# A minibinder interface with a Bacillaceae DUF3006 protein

The binder covered two neighbouring surfaces of its target, a DUF3006 domain-containing protein from Bacillaceae. One was a patch of strands and loops rich in acidic side chains. The other was the C-terminal helix, whose hydrophobic face was bordered by charged residues.

Target sequence: MSSDGKYTVDQFEGDYAVLLFRPDESIVVNVKKQELPPTVKEGDILHVSFNSQNAVTSAVILEDETKSARKTAEDLIKKLRNK

Starting minibinder, 94 residues: SRRRRARRALASLLERLGEAAEDADPELAALLREARERANSRFSFSQLDEIYEVVIPASDSEAINRYLREHGGEDIDELRREVEEIFEEARRSQ

In silico complex, binder last:
């Protein structure tokens, strides 16, 4: 049973999105893109809920966390590039 | 999967380079540690790939290469070669 919680969108493969469970880095879940908000992009942070059959019951882009995570990643890359 | 393998490879590389930079370049070591903490689940693959691309030149210094030779018999070029194939394969996974 897939865990409810926060996921990072890793990439899209065909009709699926690959989601990385943020609390436990070993857990990867593939979900159909049609079960996610249509505006979802790589790097978005989602809160995803599942039912007992592992179908998505809710998926919400966490806009503020996504923006903060993107800025953190961009700042880190910039700092490393300038070393 | 190939991308999980790439994440683990980058995390290991970042940890190794962070150790190598700890005394000689503490600012770089802090950046490498920050990247390491996010490598397995906090970056998308596109971000992960970009981190890999910038980390190698950022860490290619005399002090870091000396540390790597003394503590493993390697240098930055050898570490890059070990990881590069993993990333090339991960980039090709449709």
């Amino acid at each position: 049973m897939s865990s409810d919680g926060k996921y990072t969108v890793d990439q899209f493969e065909g009709d699926y999105a690959v989601l990385l469970f943020r609390p436990d880095e070993s857990i990867v879940v593939n979900v159909k893109k049609q079960e996610l908000p249509p505006t979802v992009k790589e790097g978005d942070i989602l809160h995803v809920s599942f039912n007992s059959q592992n179908a998505v019951t809710s998926a919400v882009i966490l806009e503020d966390e996504t923006k903060s995570a993107r800025k953190t990643a961009e700042d880190l890359i910039k700092k490393l590039r300038n070393k | 999967s190939r991308r999980r393998r790439a994440r683990r490879a980058l995390a290991s590389l970042l940890e190794r380079l962070g150790e190598a930079a700890e005394d000689a370049d503490p600012e770089l070591a802090a950046l490498l540690r920050e990247a390491r903490e996010r490598a397995n689940s906090r970056f998308s693959f596109s971000q992960l790939d970009e981190i890999y691309e910038v980390v190698i030149p950022a860490s290619d210094s005399e002090a870091i290469n000396r540390y790597l030779r003394e503590h493993g018999g390697e240098d930055i070029d050898e570490l890059r070669r070990e990881v590069e194939e993993i990333f090339e394969e991960a980039r090709r996974s449709q």

Every structure and outcome described here came from computation, and none from measurement. Each candidate was made from, and compared with, the best design so far, called the parent.

## The acidic patch and the target's C-terminus

R7S/L28A gave a predicted loss. Binder Arg7 had formed a salt bridge with target Asp10 and lain against Leu20, whereas serine held no lasting contact. Alanine at 28 only grazed target Lys83, where leucine had packed. Both surfaces lost contacts, so neither shortening could be blamed alone.

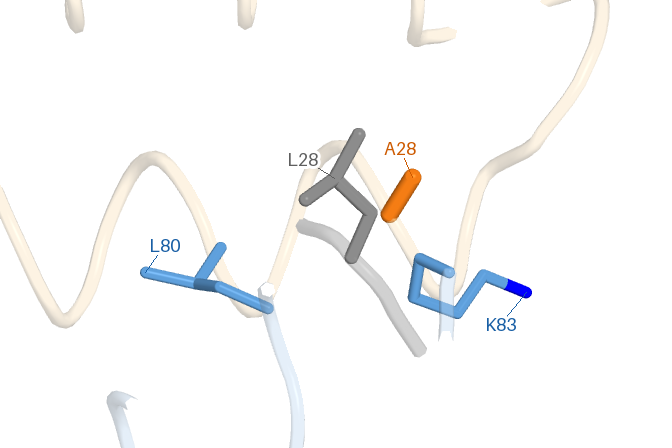
L28A beside target Leu80 and Lys83, with the old side chain gray, the new one orange and target residues blue. Only one of the repeated predictions is pictured each time, with dashes for its possible hydrogen bonds; the text goes by what most predictions agree on, which may be fewer bonds.

F45V/V55F was strongly disfavored by the calculation. Binder Val45 kept a hydrogen bond to target Asp10 but lost the one joining their backbones. Phe55 reached target Leu80 more fully than valine had, while binder Glu50 lost its salt bridge to target Arg81. The pair may have unsettled the binder's third helix, which carried both changes.

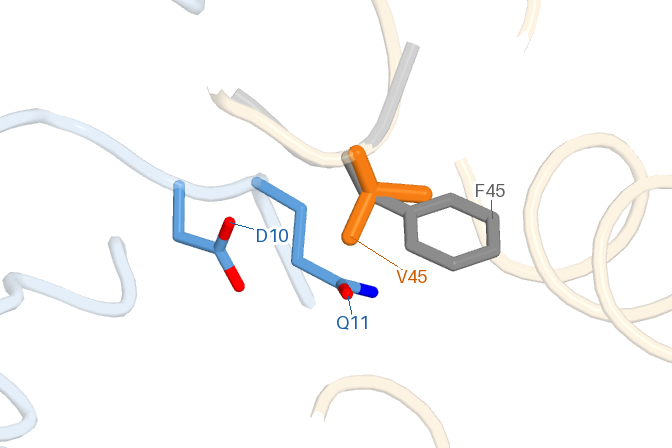
F45V beside target Asp10 and Gln11.

D25W was predicted to be harmful. Binder Asp25 had paired with Lys83, the target's terminal residue, and tryptophan found no stable partner. This isolated change suggested that the loop position benefited from a complementary charge, which aromatic surface could not replace.

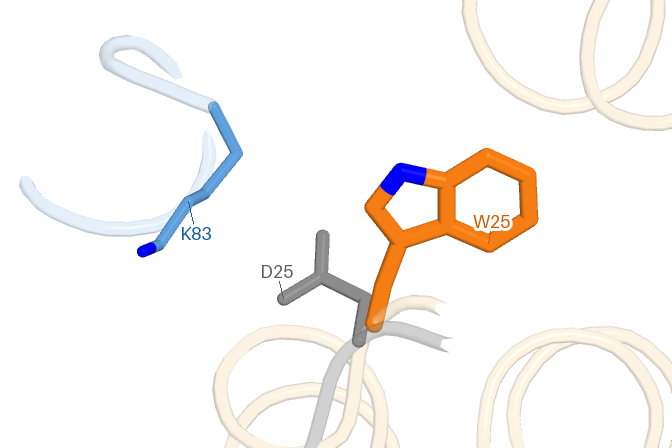
D25W near target Lys83.

The F45M/Q47A candidate was expected to be a weaker binder. Met45 lost the hydrogen bonds to target Asp10, and Ala47 scarcely reached target Ala73, on which glutamine had rested. Binder Arg7 also left Asp10 for target Glu25. New contacts between the second helix and target Leu76 and Lys79 apparently did not compensate.

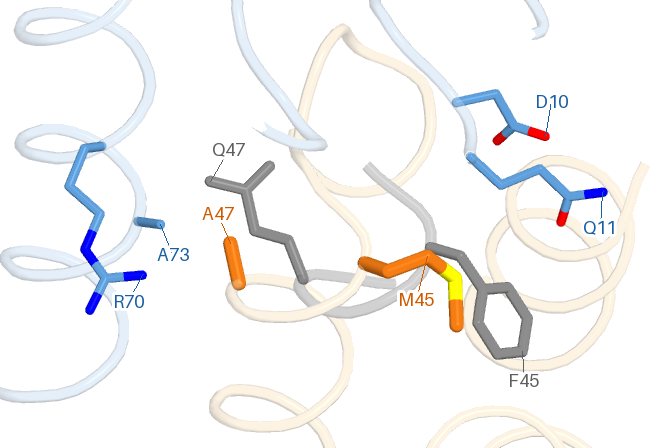
F45M/Q47A with target Asp10, Gln11, Arg70 and Ala73.

F43Q/E50I produced a large predicted loss. In the parent, Phe43 had covered target Ala73, and Glu50 had engaged target Ile77 and Arg81. The candidate gave up both an aromatic ring and a charge, but it could not be placed reliably on the target, leaving no new contacts to interpret.

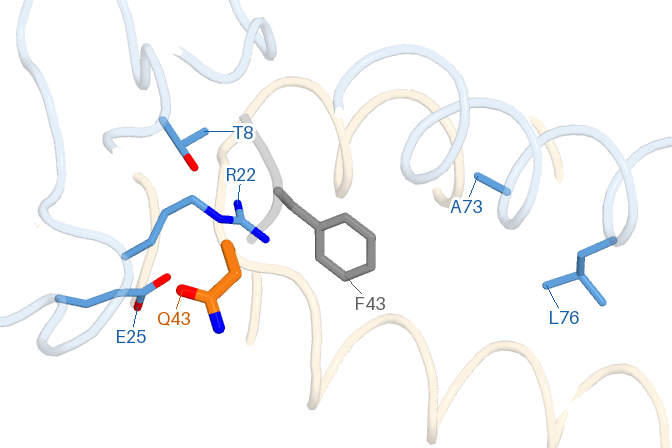
F43Q with target Thr8, Arg22, Glu25, Ala73 and Leu76.

R3E/Q47K was predicted to be harmless, though no better, and was not retained. Binder Glu3 hydrogen-bonded to target Gln11, where arginine had only packed, but approached the like charge of target Glu13. Lys47 extended glutamine's contact with target Ala73 to Ile77, while binder Glu50 and Ile51 lost target Arg81 and Leu76, respectively. These effects may have cancelled.

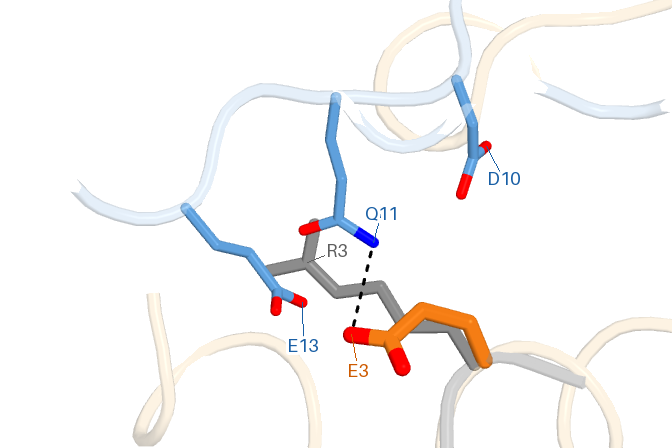
R3E near target Asp10, Gln11 and Glu13.

## The hydrophobic face of the target helix

The calculation disfavored L28E. Like leucine, glutamate lay against target Lys83, but it formed no salt bridge despite the opposite charge, and binder Ile51 lost contact with target Leu76. Position 28 seemed better served by a nonpolar group, which could cover the lysine's hydrocarbon stem.

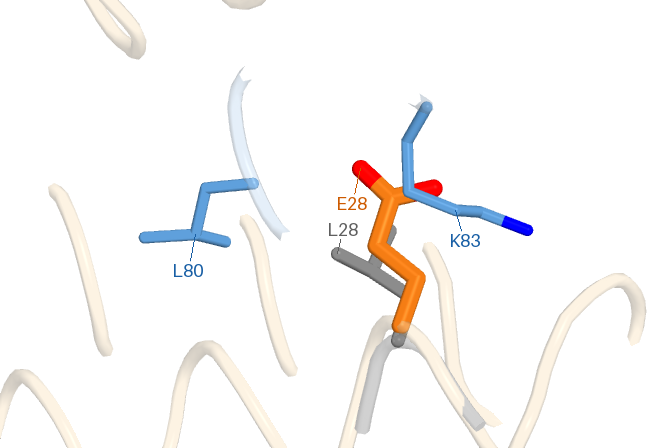
L28E beside target Leu80 and Lys83.

A predicted loss followed D25E/L31F. The longer acid at binder position 25 preserved the salt bridge to target Lys83. Leu31 had spanned target Leu76, Lys79 and Leu80, whereas phenylalanine missed Leu76, as did binder Ile51. A poorer fit of the rigid ring was plausible, although the changes were not tested separately.

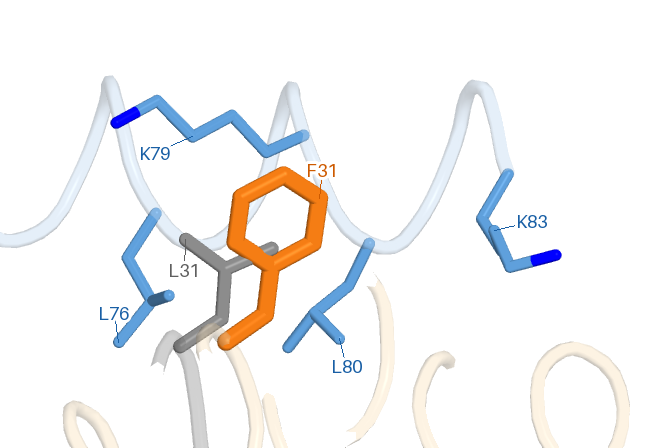
L31F among target Leu76, Lys79, Leu80 and Lys83.

V54A gave a predicted gain and became the parent. Binder Val54 had touched target Ile77, Leu80 and Arg81; alanine retained only Leu80, and binder Ile51 again lost target Leu76. The contacts alone did not explain the benefit, although a smaller side chain may have eased crowding between the helices.

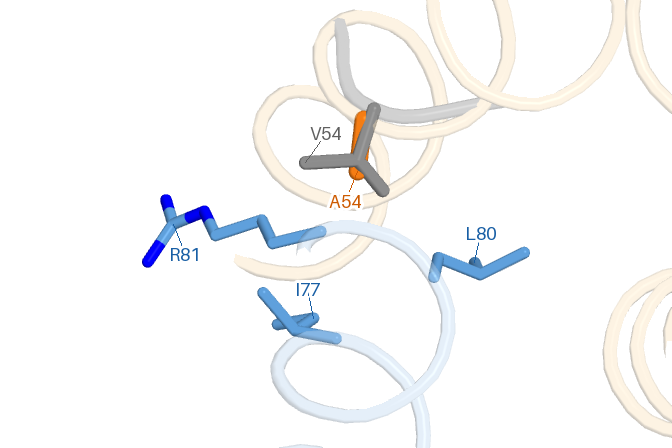
V54A facing target Ile77, Leu80 and Arg81.

## The strand edge and the helix-to-helix contact

A24V/F45A was favored by the calculation, and both changes were carried forward. Neither residue at binder position 24 made a persistent target contact. Ala45 preserved phenylalanine's backbone hydrogen bonds to target Asp10 and added packing against Asp10 and Gln11. A methyl group probably fitted the strand edge better, though Val24 might have contributed indirectly.

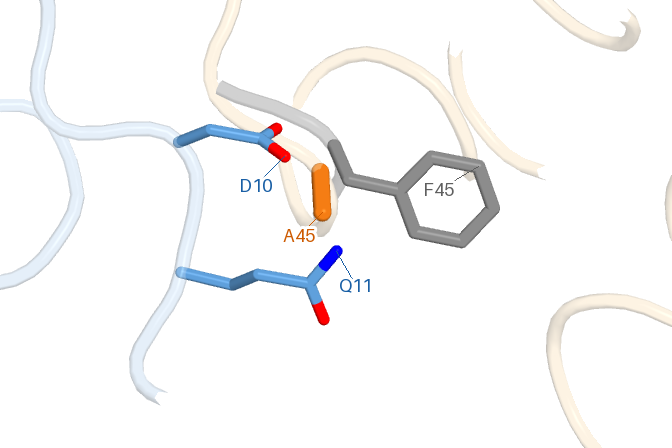
F45A beside target Asp10 and Gln11.

R42N/A45F was predicted to be harmful. Restoring binder Phe45 left the hydrogen bonds intact but removed the packing on target Asp10 and Gln11, consistent with a preference for alanine. However, Asn42 also only brushed target Arg22, against which arginine had rested, so the cost could have been shared.

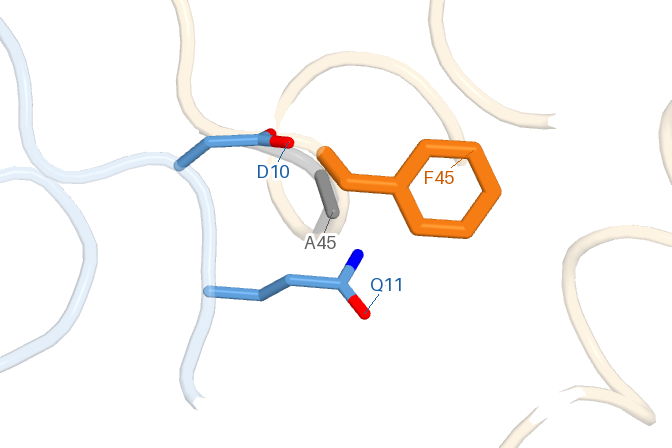
A45F beside target Asp10 and Gln11.

The L28Y/A54K candidate was expected to be a much weaker binder. Both side chains reached further, Tyr28 adding target Leu80 and Lys54 adding target Arg81, yet binder Glu27 and Leu31 lost their hold on target Lys83. Extra bulk, together with a positive charge near the basic end of the target helix, may have disturbed the fit.

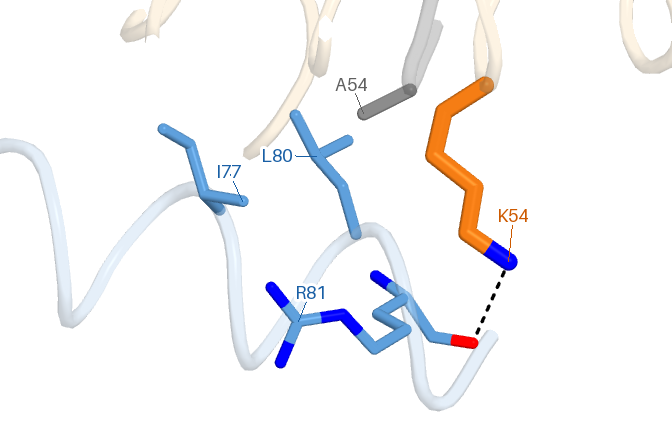
A54K facing target Ile77, Leu80 and Arg81.

E34Y left predicted binding essentially unchanged and was not kept. Tyrosine maintained glutamate's contact with target Leu76 and extended to Thr72. Binder position 34 appeared to tolerate a ring without profiting from the added surface.

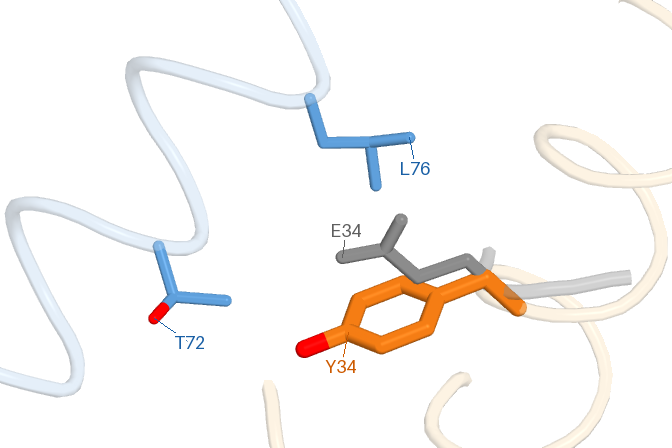
E34Y beside target Thr72 and Leu76.

E34S/E50R was predicted to be helpful and supplied the next parent. Binder Ser34 still touched target Leu76. Arg50 kept glutamate's packing on target Ile77 but exchanged the salt bridge with Arg81 for one with target Glu74. The new pairing may have outweighed repulsion from nearby Arg81, although its effect was not separated from that of serine.

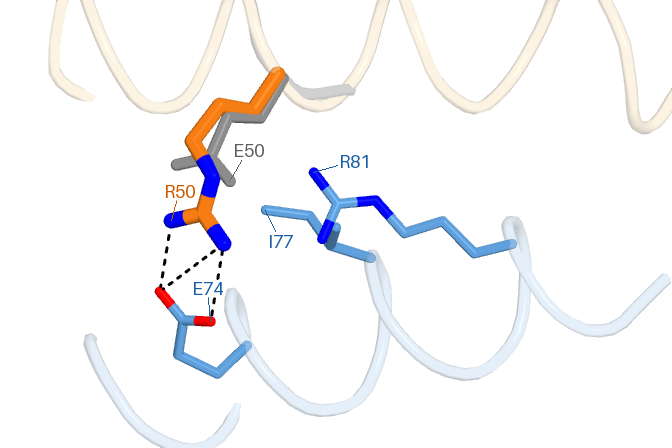
E50R with target Glu74, Ile77 and Arg81.

## The target's loops and terminal lysine

D23G/R42Q was neutral in the calculation, and the parent stood. Binder position 23 had no steady target partner before or after. Gln42 stayed against target Arg22 and replaced a like-charge encounter with a hydrogen bond. The contacts did not explain why this brought no gain; glycine might have offset it by destabilizing the first helix.

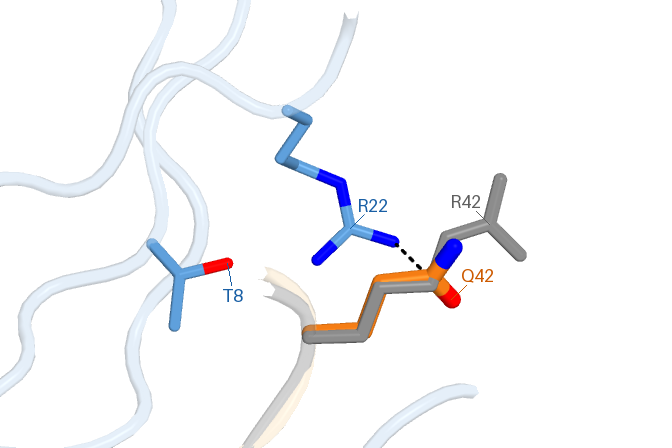
R42Q near target Thr8 and Arg22.

L28K led to a predicted loss. Unlike leucine, the new lysine hardly met target Lys83, and binder Asp25 and Leu31 lost that residue too. Binder Val55 also parted from target Leu80. Repulsion between the lysines probably displaced the target's terminus, spreading the damage beyond the changed position.

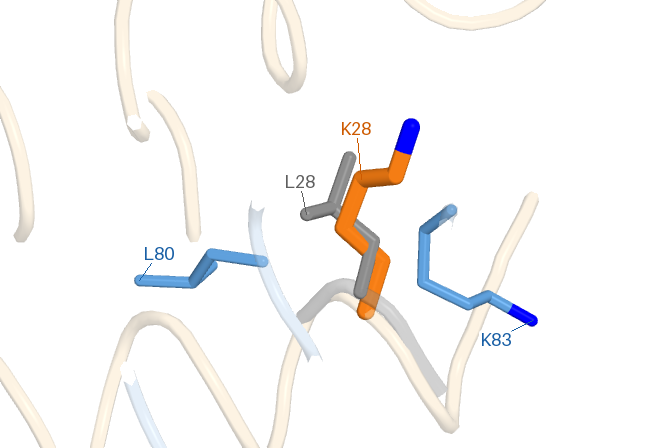
L28K beside target Leu80 and Lys83.

The calculation disfavored R4E/N40P. Binder Arg4 had lain against target Ser26 and hydrogen-bonded to its backbone, whereas glutamate made no lasting contact. Pro40 remained against target Glu25 but lacked asparagine's hydrogen bond. Each change removed a donor facing the acidic patch, and either could have mattered.

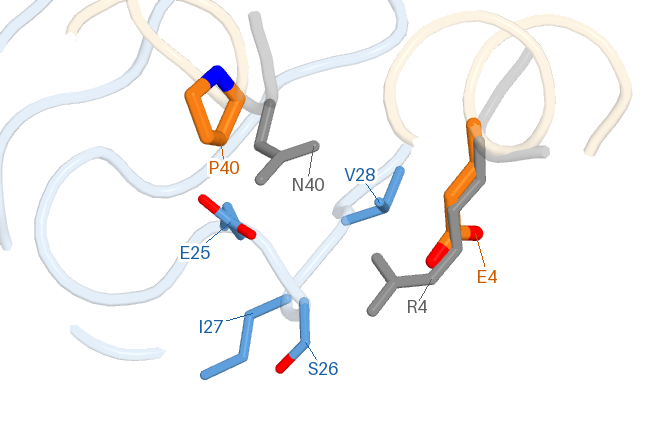
R4E/N40P with target Glu25, Ser26, Ile27 and Val28.

L28R/A35F brought a large predicted loss. Arg28 added a hydrogen bond to the backbone of target Lys83, and Phe35 packed against target Leu76, which alanine had only grazed. However, binder Asp25 and Leu31 lost Lys83, and Ser34 lost Leu76. The larger residues seemed to gain contacts at their neighbours' expense.

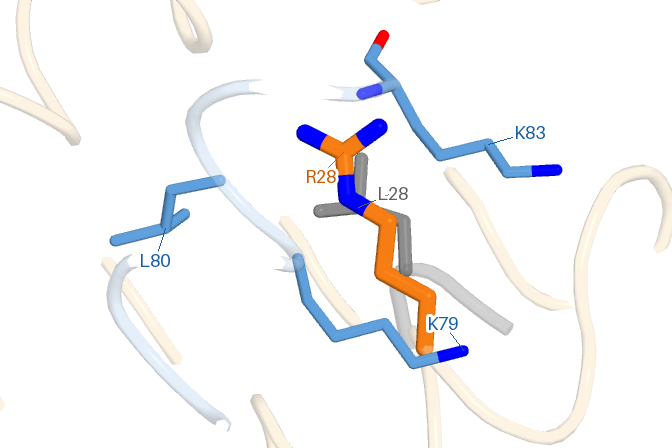
L28R with target Lys79, Leu80 and Lys83, the old binder superimposed on the new pose.

## The interface as a whole

The best design combined A24V/E34S/F45A/E50R/V54A. It had a confidently modelled interface and was expected to be a much stronger binder than the starting design.

Final sequence: SRRRRARRALASLLERLGEAAEDVDPELAALLRSARERANSRFSASQLDRIYEAVIPASDSEAINRYLREHGGEDIDELRREVEEIFEEARRSQ

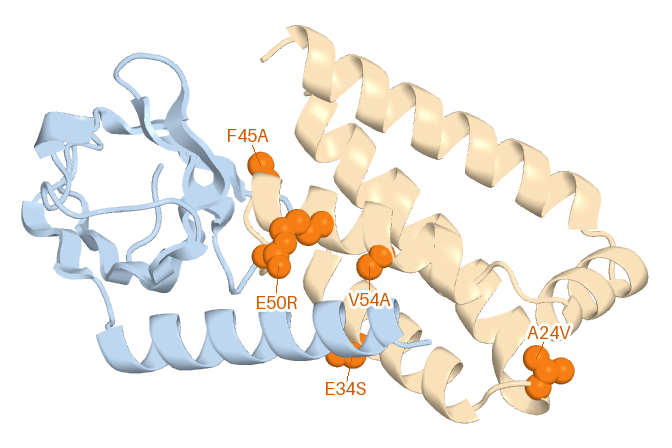
The final complex, with the target pale blue, the binder pale orange and side chains that differ from the start as orange spheres.

Along the target helix, the predictions favored nonpolar side chains of modest size. Binder Leu31, Ile51, Ala54, Val55 and Ala58 covered the face formed by target Leu76, Ile77 and Leu80, with Phe43 nearby on target Ala73. Alanine at 54 was the only improvement isolated by a single change. Binder Arg50, paired with target Glu74, was favored together with serine at the tolerant position 34. Target Lys83 was best accommodated by acids at binder positions 25 and 27 and leucine at 28.

On the acidic patch, the favored design joined the backbone of binder residue 45 to target Asp10, with alanine the apparent preference there. It also retained the hydrogen-bond donors Arg4, Arg7 and Asn40, facing target Ser26, Asp10 and Glu25, respectively, although these were only changed alongside other residues.

The predictions argued against removing those donors, replacing the acid at binder position 25 with an aromatic residue, or placing either charge at 28. Candidates with larger side chains at 31, 35, 54 or 55 were also disfavored, always with a second change present. Added contacts counted for little when established ones were lost.